The target is a PLAT domain-containing protein from Gammaproteobacteria.

Target sequence: MQFTHSHYIGTGVNHDNEQFEGKLTISNLSSTGTQSMHYICQRISDGEKVHEELALLTTNENGDKTLHLHMEELPSITIHTLATHDDALWTYSYTGTGQLEGFNSELVFEWNERKVKYLHRWAVNDEVSDKSWCLLEPVNVPDTDVSLSLTLSNNQ

Starting minibinder sequence: KKYTPLQLLKKFMRAMRKRAAAEVGSAAAFSMIKGMSPEEFKKNFKEFLKEMKENGVDITEDDEKAALEHLEKAIDEGTLLYVDLGQ

Folding the sequences together gives this model.
């Protein structure tokens, strides 16, 4: 189970019914199939970057498929484990402990051929429910174009 | 510049995390914010909205009231620290 393309772009909706553009960049990190994922969301109405995450998709020593997620909103790397999968549906689940007790999260990749719907589902002391999604399509985008769309004024 | 009341709450939480991380580091920032009382959240949010207005953001009295209602609801539900998660 691996991403087949390096770049995906699409549009999505968050839980406030706001539209955003999502950009997903995949890198191969090893011959053994570890990939990195960089996902950035930009609100369409004003162009503001509203979300960024970085993850490693790998296999642990027990053969479990895992997704190691960093995002600013959470205090630590959260390790999601592949709970349900087939060729068309990847569901990575996390059950919170410690600081995150009561928080539950699912990262869902729904495939239709080369297109993927990336769905964030979570809850606090409640049943996990849909919060945002982005429908992503593979693109052949030069690395510099991806960087320019996210350039901050003071790092040029 | 105009934001929805919920967007204002999300911006506040991002600012709170940034400020806390500068004071105690990123790992401890979540615990520091989680330990704040509802009264502390309300006080800091009102100060944040005042600063936003001083910087030219259009925030009416109705906007401020709605934003404070979002804050209170998120506190009561225990979801405030996650209000901007994934967006």
């Amino acid at each position: 189970m691996q991403f087949t393309h390096s770049h995906y772009i699409g549009t999505g909706v968050n839980h406030d019914n706001e539209q955003f553009e999502g950009k997903l960049t995949i890198s191969n990190l090893s011959s053994t199939g570890t990939q990195s994922m960089h996902y950035i969301c930009q609100r369409i109405s004003d162009g503001e970057k509203v979300h960024e995450e970085l993850a490693l998709l790998t296999t642990n020593e027990n053969g479990d498929k895992t997704l190691h997620l960093h995002m600013e909103e959470l205090p630590s790397i959260t390790i999601h484990t592949l709970a349900t999968h087939d060729d068309a549906l990847w569901t990575y689940s996390y059950t919170g402990t410690g600081q995150l007790e009561g928080f539950n999260s699912e990262l869902v990749f729904e495939w239709n051929e080369r297109k993927v719907k990336y769905l964030h589902r979570w809850a606090v002391n409640d049943e996990v429910s849909d919060k945002s999604w982005c429908l992503l399509e593979p693109v052949n985008v030069p690395d510099t174009d991806v960087s320019l769309s996210l350039t901050l004024s003071n790092n040029q | 510049k105009k934001y929805t009341p919920l967007q204002l709450l999300k911006k506040f939480m991002r600012a709170m995390r940034k400020r806390a991380a500068a004071e105690v580091g990123s790992a401890a920032a979540f615990s520091m914010i989680k330990g704040m009382s509802p009264e502390e959240f309300k006080k800091n949010f009102k100060e944040f909205l005042k600063e936003m207005k001083e910087n030219g953001v259009d925030i009416t009295e109705d906007d401020e009231k709605a934003a404070l209602e979002h804050l209170e609801k998120a506190i009561d539900e225990g979801t405030l620290l996650y209000v901007d998660l994934g967006q």

Every structure and binding outcome described here is predicted by computation, and none has been measured.

## Variant 1: A27E

In the A27E variant, predicted recognition of the target is better than in the starting design. Ala27, on the binder's second helix, only grazes the target's loop residues Pro75 and Gln99. Glutamate reaches farther and packs against Pro75. No salt bridge appears, so the benefit may come from the carbon stem of the side chain resting on the proline ring. A27E is kept, and this variant becomes the current lead.

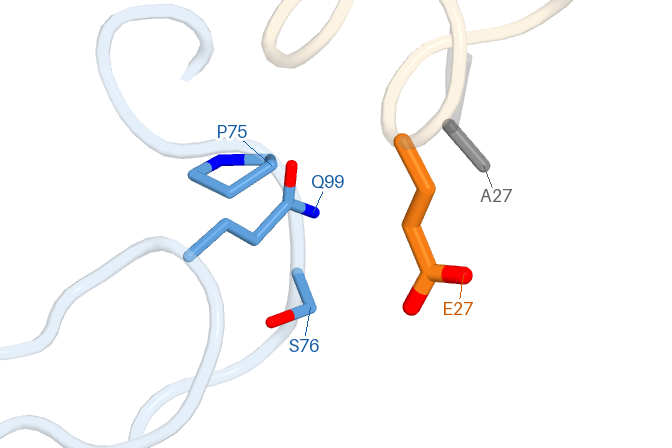
A27E beside target Pro75, Ser76 and Gln99, with the old side chain in gray, the new one in orange and the target's residues in blue. Each close-up shows one of several predicted models, with close polar atoms joined by dashes; a bond that most other predictions lack is treated as absent in the text.

## Variant 2: E27R

The replacement E27R brings a predicted loss of affinity relative to the current lead. Arginine gives up the packing on the target's Pro75, and its backbone forms a hydrogen bond with the target's Gln99 instead. The exchange suggests that length alone is not enough here, and that the fit against the proline matters. Glu27 stays.

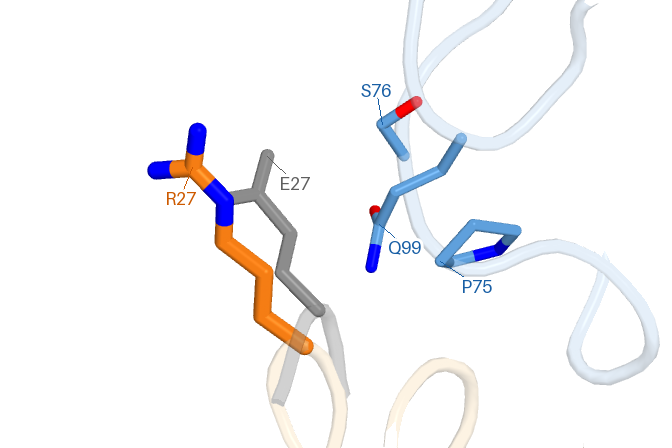
E27R with target Pro75, Ser76 and Gln99.

## Variant 3: G86L

After G86L, the computed affinity for the target is lower. Gly86 lies in the binder's C-terminal tail and has only light contact with the target. Leucine packs on the target's His51, Met71 and His120, and its backbone hydrogen-bonds to Ser132. However, the neighboring binder residue, Gln87, loses its packing on the target's Phe20. A bulky side chain may shift the tail, so that new contacts come at the expense of the overall fit. Gly86 is retained.

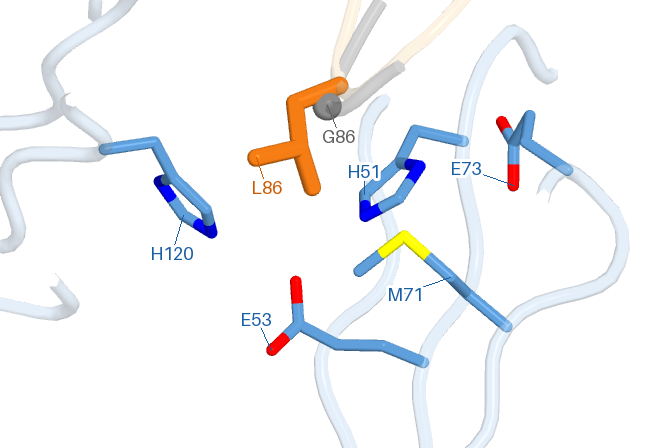
G86L among target His51, Glu53, Met71, Glu73 and His120.

## Variant 4: S26Y

Following S26Y, modelled binding to the target is essentially unaltered. Ser26, on the second helix, just brushes the target's Pro75. Tyrosine packs on the target's Glu72, and binder Ser31 gains a backbone hydrogen bond to the target's Gln99. A ring lying against a charged loop residue probably buries little greasy surface, which could explain why it adds so little. The current lead keeps Ser26.

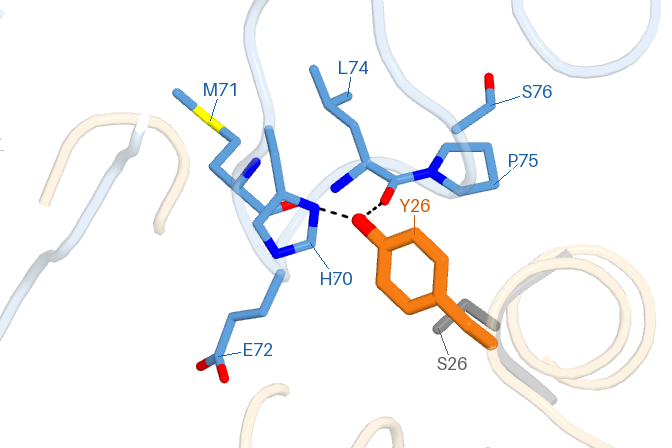
S26Y near target His70, Met71, Glu72, Leu74, Pro75 and Ser76.

## Variant 5: F30L

Carrying F30L, the design is predicted to be a much weaker binder than the current lead. Phe30 projects from the second helix onto the target's Pro75, Gln99 and Leu100. Leucine still meets Pro75 and Gln99 but no longer packs on Leu100. Both side chains are hydrophobic, so the likely difference is the reach and broad face of the ring, which spans two target loops. Phe30 stays.

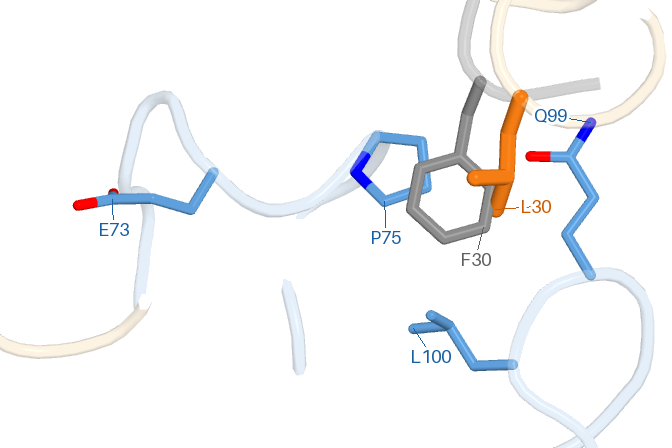
F30L with target Glu73, Pro75, Gln99 and Leu100.

## Variant 6: Q7E and F30S

Together, Q7E and F30S probably cause a large impairment of predicted binding. In the current lead, Gln7 on the first helix hydrogen-bonds to the target's Glu18 and packs on Glu18 and Arg43, while Phe30 covers the patch around Leu100. The variant cannot be placed on the target with confidence, so its contacts are unknown. Removing the ring is a plausible cause, given the result with leucine, but this pair does not separate the two effects. Neither replacement is carried forward from this variant.

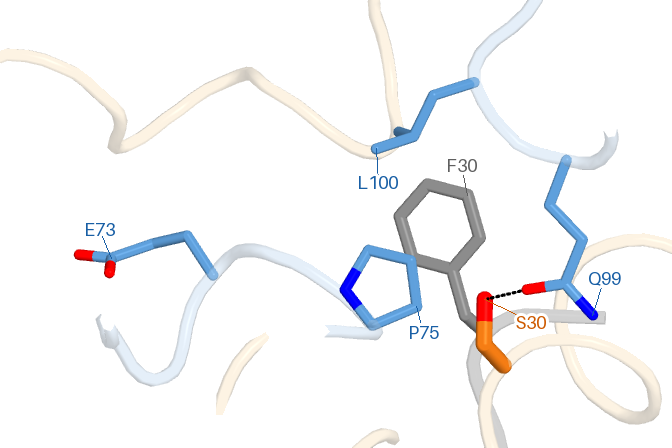
F30S, one of the paired replacements, with target Glu73, Pro75, Gln99 and Leu100.

## Variant 7: Y3S

In the Y3S variant, recognition of the target is predicted to be poorer. Tyr3, in the binder's N-terminal loop, lightly touches the target's Arg43, Asp46 and Glu48, whereas serine makes no lasting contact. Binder Lys1 also loses its salt bridge to Asp46, and a new backbone hydrogen bond from binder Ser31 to the target's Gln99 does not compensate. The tyrosine may help hold the terminus against this charged loop. It is retained.

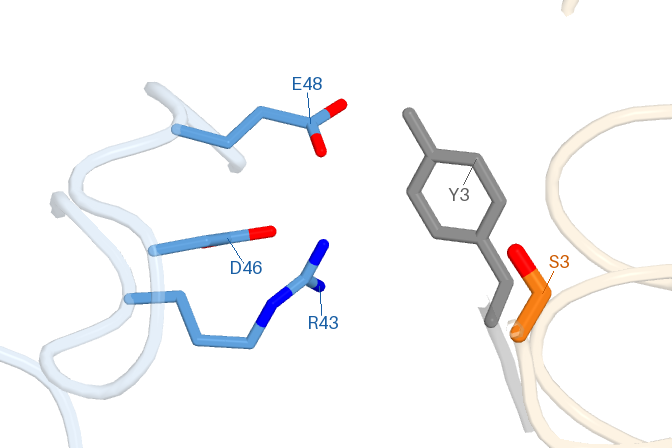
Y3S beside target Arg43, Asp46 and Glu48.

## Variant 8: S26P

For S26P, the prediction is no real change in affinity. Proline loses the faint contact that serine has with the target's Pro75, while binder Thr79 gains packing on the target's Trp122. Since serine, tyrosine and proline all fare alike, position 26 appears to contribute little to the interface. Ser26 remains.

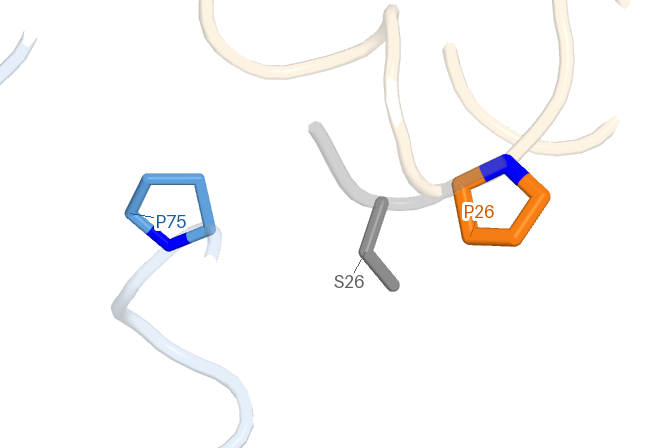
S26P near target Pro75.

## Variant 9: D84G

After D84G, the expected affinity for the target is higher. Asp84, in the binder's tail, holds a negative charge close to the target's Glu73. Glycine removes that charge and only skims His51 and Glu73. Along the first helix, binder Lys10 gains a salt bridge to the target's Glu18, and binder Arg14 gains one to Glu72 as well as a hydrogen bond to the backbone of Lys49.

Relief of charge repulsion is the simplest reading, although glycine's flexibility may also help the tail settle. This variant, carrying A27E and D84G, becomes the current lead.

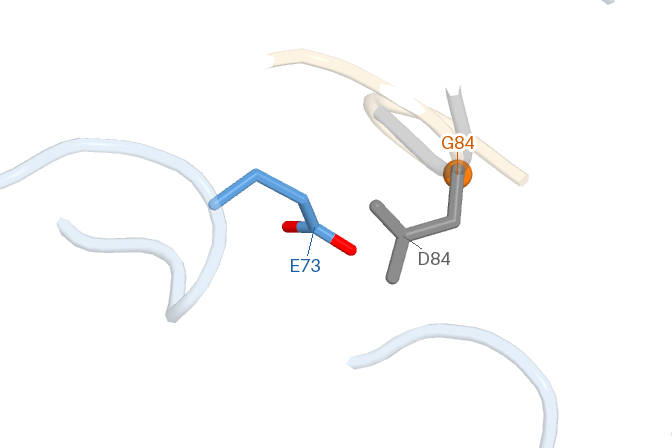
D84G next to target Glu73.

## Variant 10: L6F and Q7E

Following L6F and Q7E together, predicted binding to the target is enhanced. Both sit early in the first helix. Leu6 packs only on the target's Asp16, whereas phenylalanine spreads across Asn14, His15, Asp16 and Glu18. Glu7 gives up glutamine's hydrogen bond to Glu18 and places a like charge near it, but forms a salt bridge with the target's Arg43.

The binder's N-terminus also engages further: Lys1 pairs with the target's Glu48, the Lys2 backbone hydrogen-bonds to Arg43, and Tyr3 packs on Arg43. In exchange, binder Lys10 loses its salt bridges to Asp16 and Glu18, and binder Arg14 its bond to the Lys49 backbone. Broader packing and the new charge pairs may outweigh these losses, though neither replacement can be credited alone. Both enter the current lead.

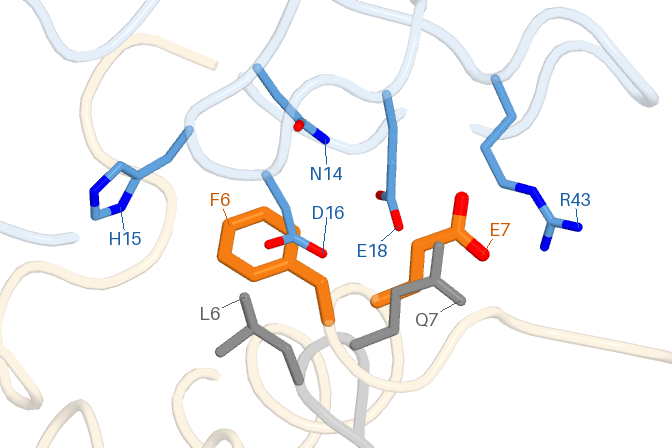
L6F and Q7E with target Asn14, His15, Asp16, Glu18 and Arg43.

## Variant 11: L85G

With L85G, the design is expected to bind far more weakly than the current lead. Leu85, in the tail, packs into a hydrophobic cluster formed by the target's Met71, Leu74, Phe103 and Trp122. Glycine has no side chain to fill that space and makes only glancing contacts. Binder Thr79 gains packing on the target's Val124, but binder Phe6 loses Asn14 and binder Arg17 loses Glu72. Such distant changes suggest that the leucine anchors more than the tail alone. Leu85 stays.

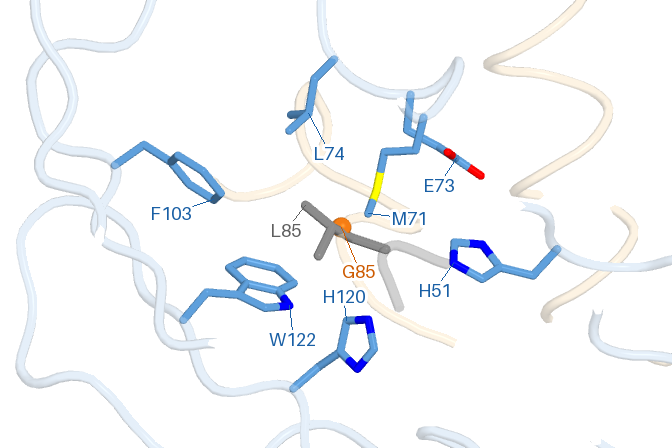
L85G among target His51, Met71, Glu73, Leu74, Phe103, His120 and Trp122.

## Variant 12: F6W

F6W probably makes little difference to computed binding. Tryptophan keeps the packing on the target's His15 and Asp16 but not on Asn14 or Glu18. Binder Tyr3 also loses packing on Glu48, and binder Ser31 its backbone bond to Gln99. The contacts do not explain why these losses are tolerated, but either ring seems acceptable on this polar surface. The current lead keeps Phe6.

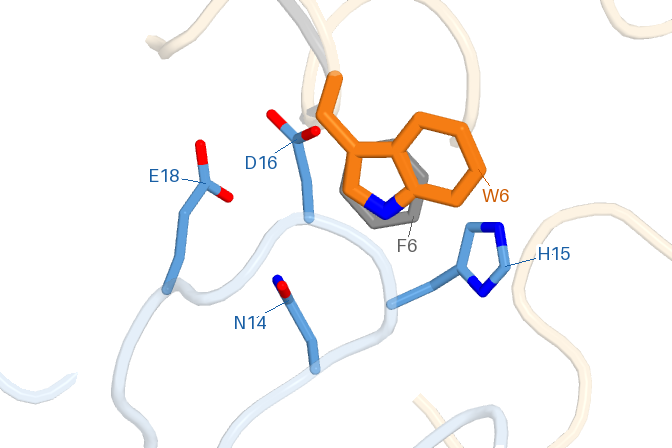
F6W against target Asn14, His15, Asp16 and Glu18.

## Variant 13: E7L and R14I

In the variant combining E7L and R14I, modelled recognition of the target is poorer. Both replace charged residues on the first helix with hydrophobic ones. Leu7 packs on the target's Arg43 and Val50 and ends the repulsion with Glu18, but cannot form the salt bridge to Arg43. Ile14 likewise packs on the target's Glu72 without arginine's salt bridge.

Binder Arg17 also loses Glu72, binder Thr4 moves its hydrogen bond from the target's Glu18 to Asp16, and the binder's Phe6 backbone gains a bond to Asp16. Lost charge pairing may contribute, but the cost cannot be assigned to either position. Both replacements are dropped.

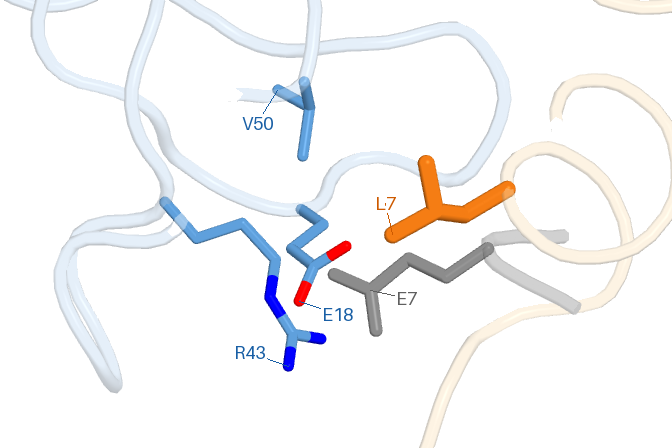
E7L, one of the paired replacements, with target Glu18, Arg43 and Val50.

## Variant 14: K11P

The replacement K11P gives a large predicted loss of affinity. Lys11, in the middle of the first helix, forms a salt bridge with the target's Glu48, and proline makes no persistent contact. Binder Phe6 gains a backbone hydrogen bond to Asp16, but binder Lys1 loses its salt bridges to Asp46 and Glu48, and binder Lys2 its bond to Arg43. Proline lacks the amide hydrogen that a helix relies on, so distortion of the helix may add to the cost of the missing charge. Lys11 stays.

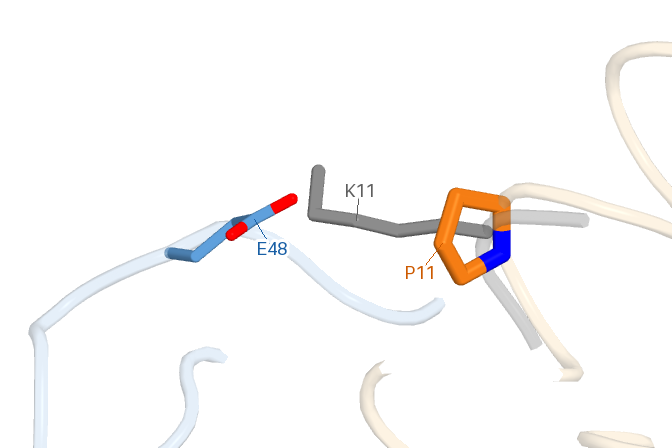
K11P beside target Glu48.

## Variant 15: R14M

After R14M, the predicted affinity for the target is about the same. Methionine loses arginine's salt bridge to the target's Glu72 but packs on Glu72 and Glu73. Binder Lys10 gains packing and a salt bridge with Glu73, while binder Arg17 trades its contacts with both glutamates for a hydrogen bond to the Glu73 backbone.

The charge at position 14 thus seems dispensable, perhaps because a neighbor can compensate. This hints that E7L contributes to the decline in the previous pair, although isoleucine is branched and may not behave like methionine. Arg14 is retained.

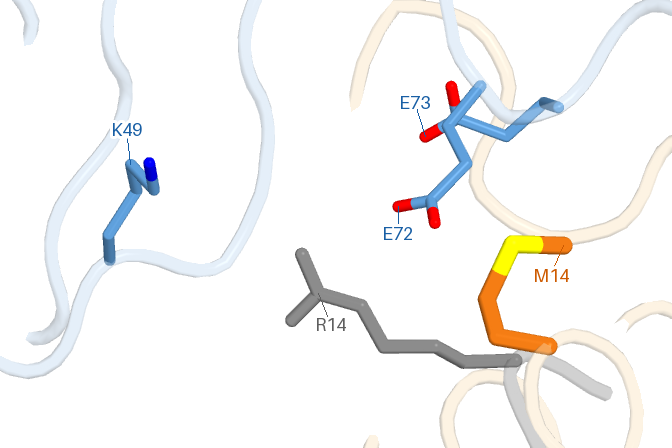
R14M with target Lys49, Glu72 and Glu73.

## The final design and the target's preferences

The best design overall is variant 10, which carries L6F, Q7E, A27E and D84G. It is predicted to bind far better than the starting design, and its interface is modelled with confidence.

Final sequence: KKYTPFELLKKFMRAMRKRAAAEVGSEAAFSMIKGMSPEEFKKNFKEFLKEMKENGVDITEDDEKAALEHLEKAIDEGTLLYVGLGQ

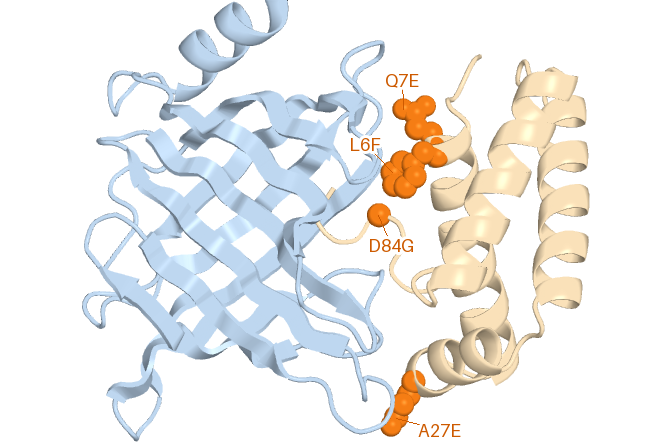
The final complex, with the target in pale blue, the binder in pale orange and the side chains that differ from the start as orange spheres.

The predictions favor well-fitted hydrophobic anchors: an aromatic ring at binder position 30 for the target's Pro75, Gln99 and Leu100, and leucine at 85 for Met71, Leu74, Phe103 and Trp122. Binder Tyr82 packs on much of the same hydrophobic surface, though it is never varied. Around these anchors, glutamate suits position 27, and glycine suits 84 and 86, where the final model shows backbone hydrogen bonds to the target's His51.

At the binder's N-terminal end, the predictions favor tyrosine at 3, lysine at 11 facing the target's Glu48, and an aromatic residue at 6 together with glutamate at 7 facing the target's Arg43. Position 26 is tolerant, and 14 accepts methionine as well as arginine. They disfavor smaller side chains at 3, 30 or 85, arginine at 27, bulk at 86, a negative charge at 84 beside the target's Glu73, and proline within the first helix at 11.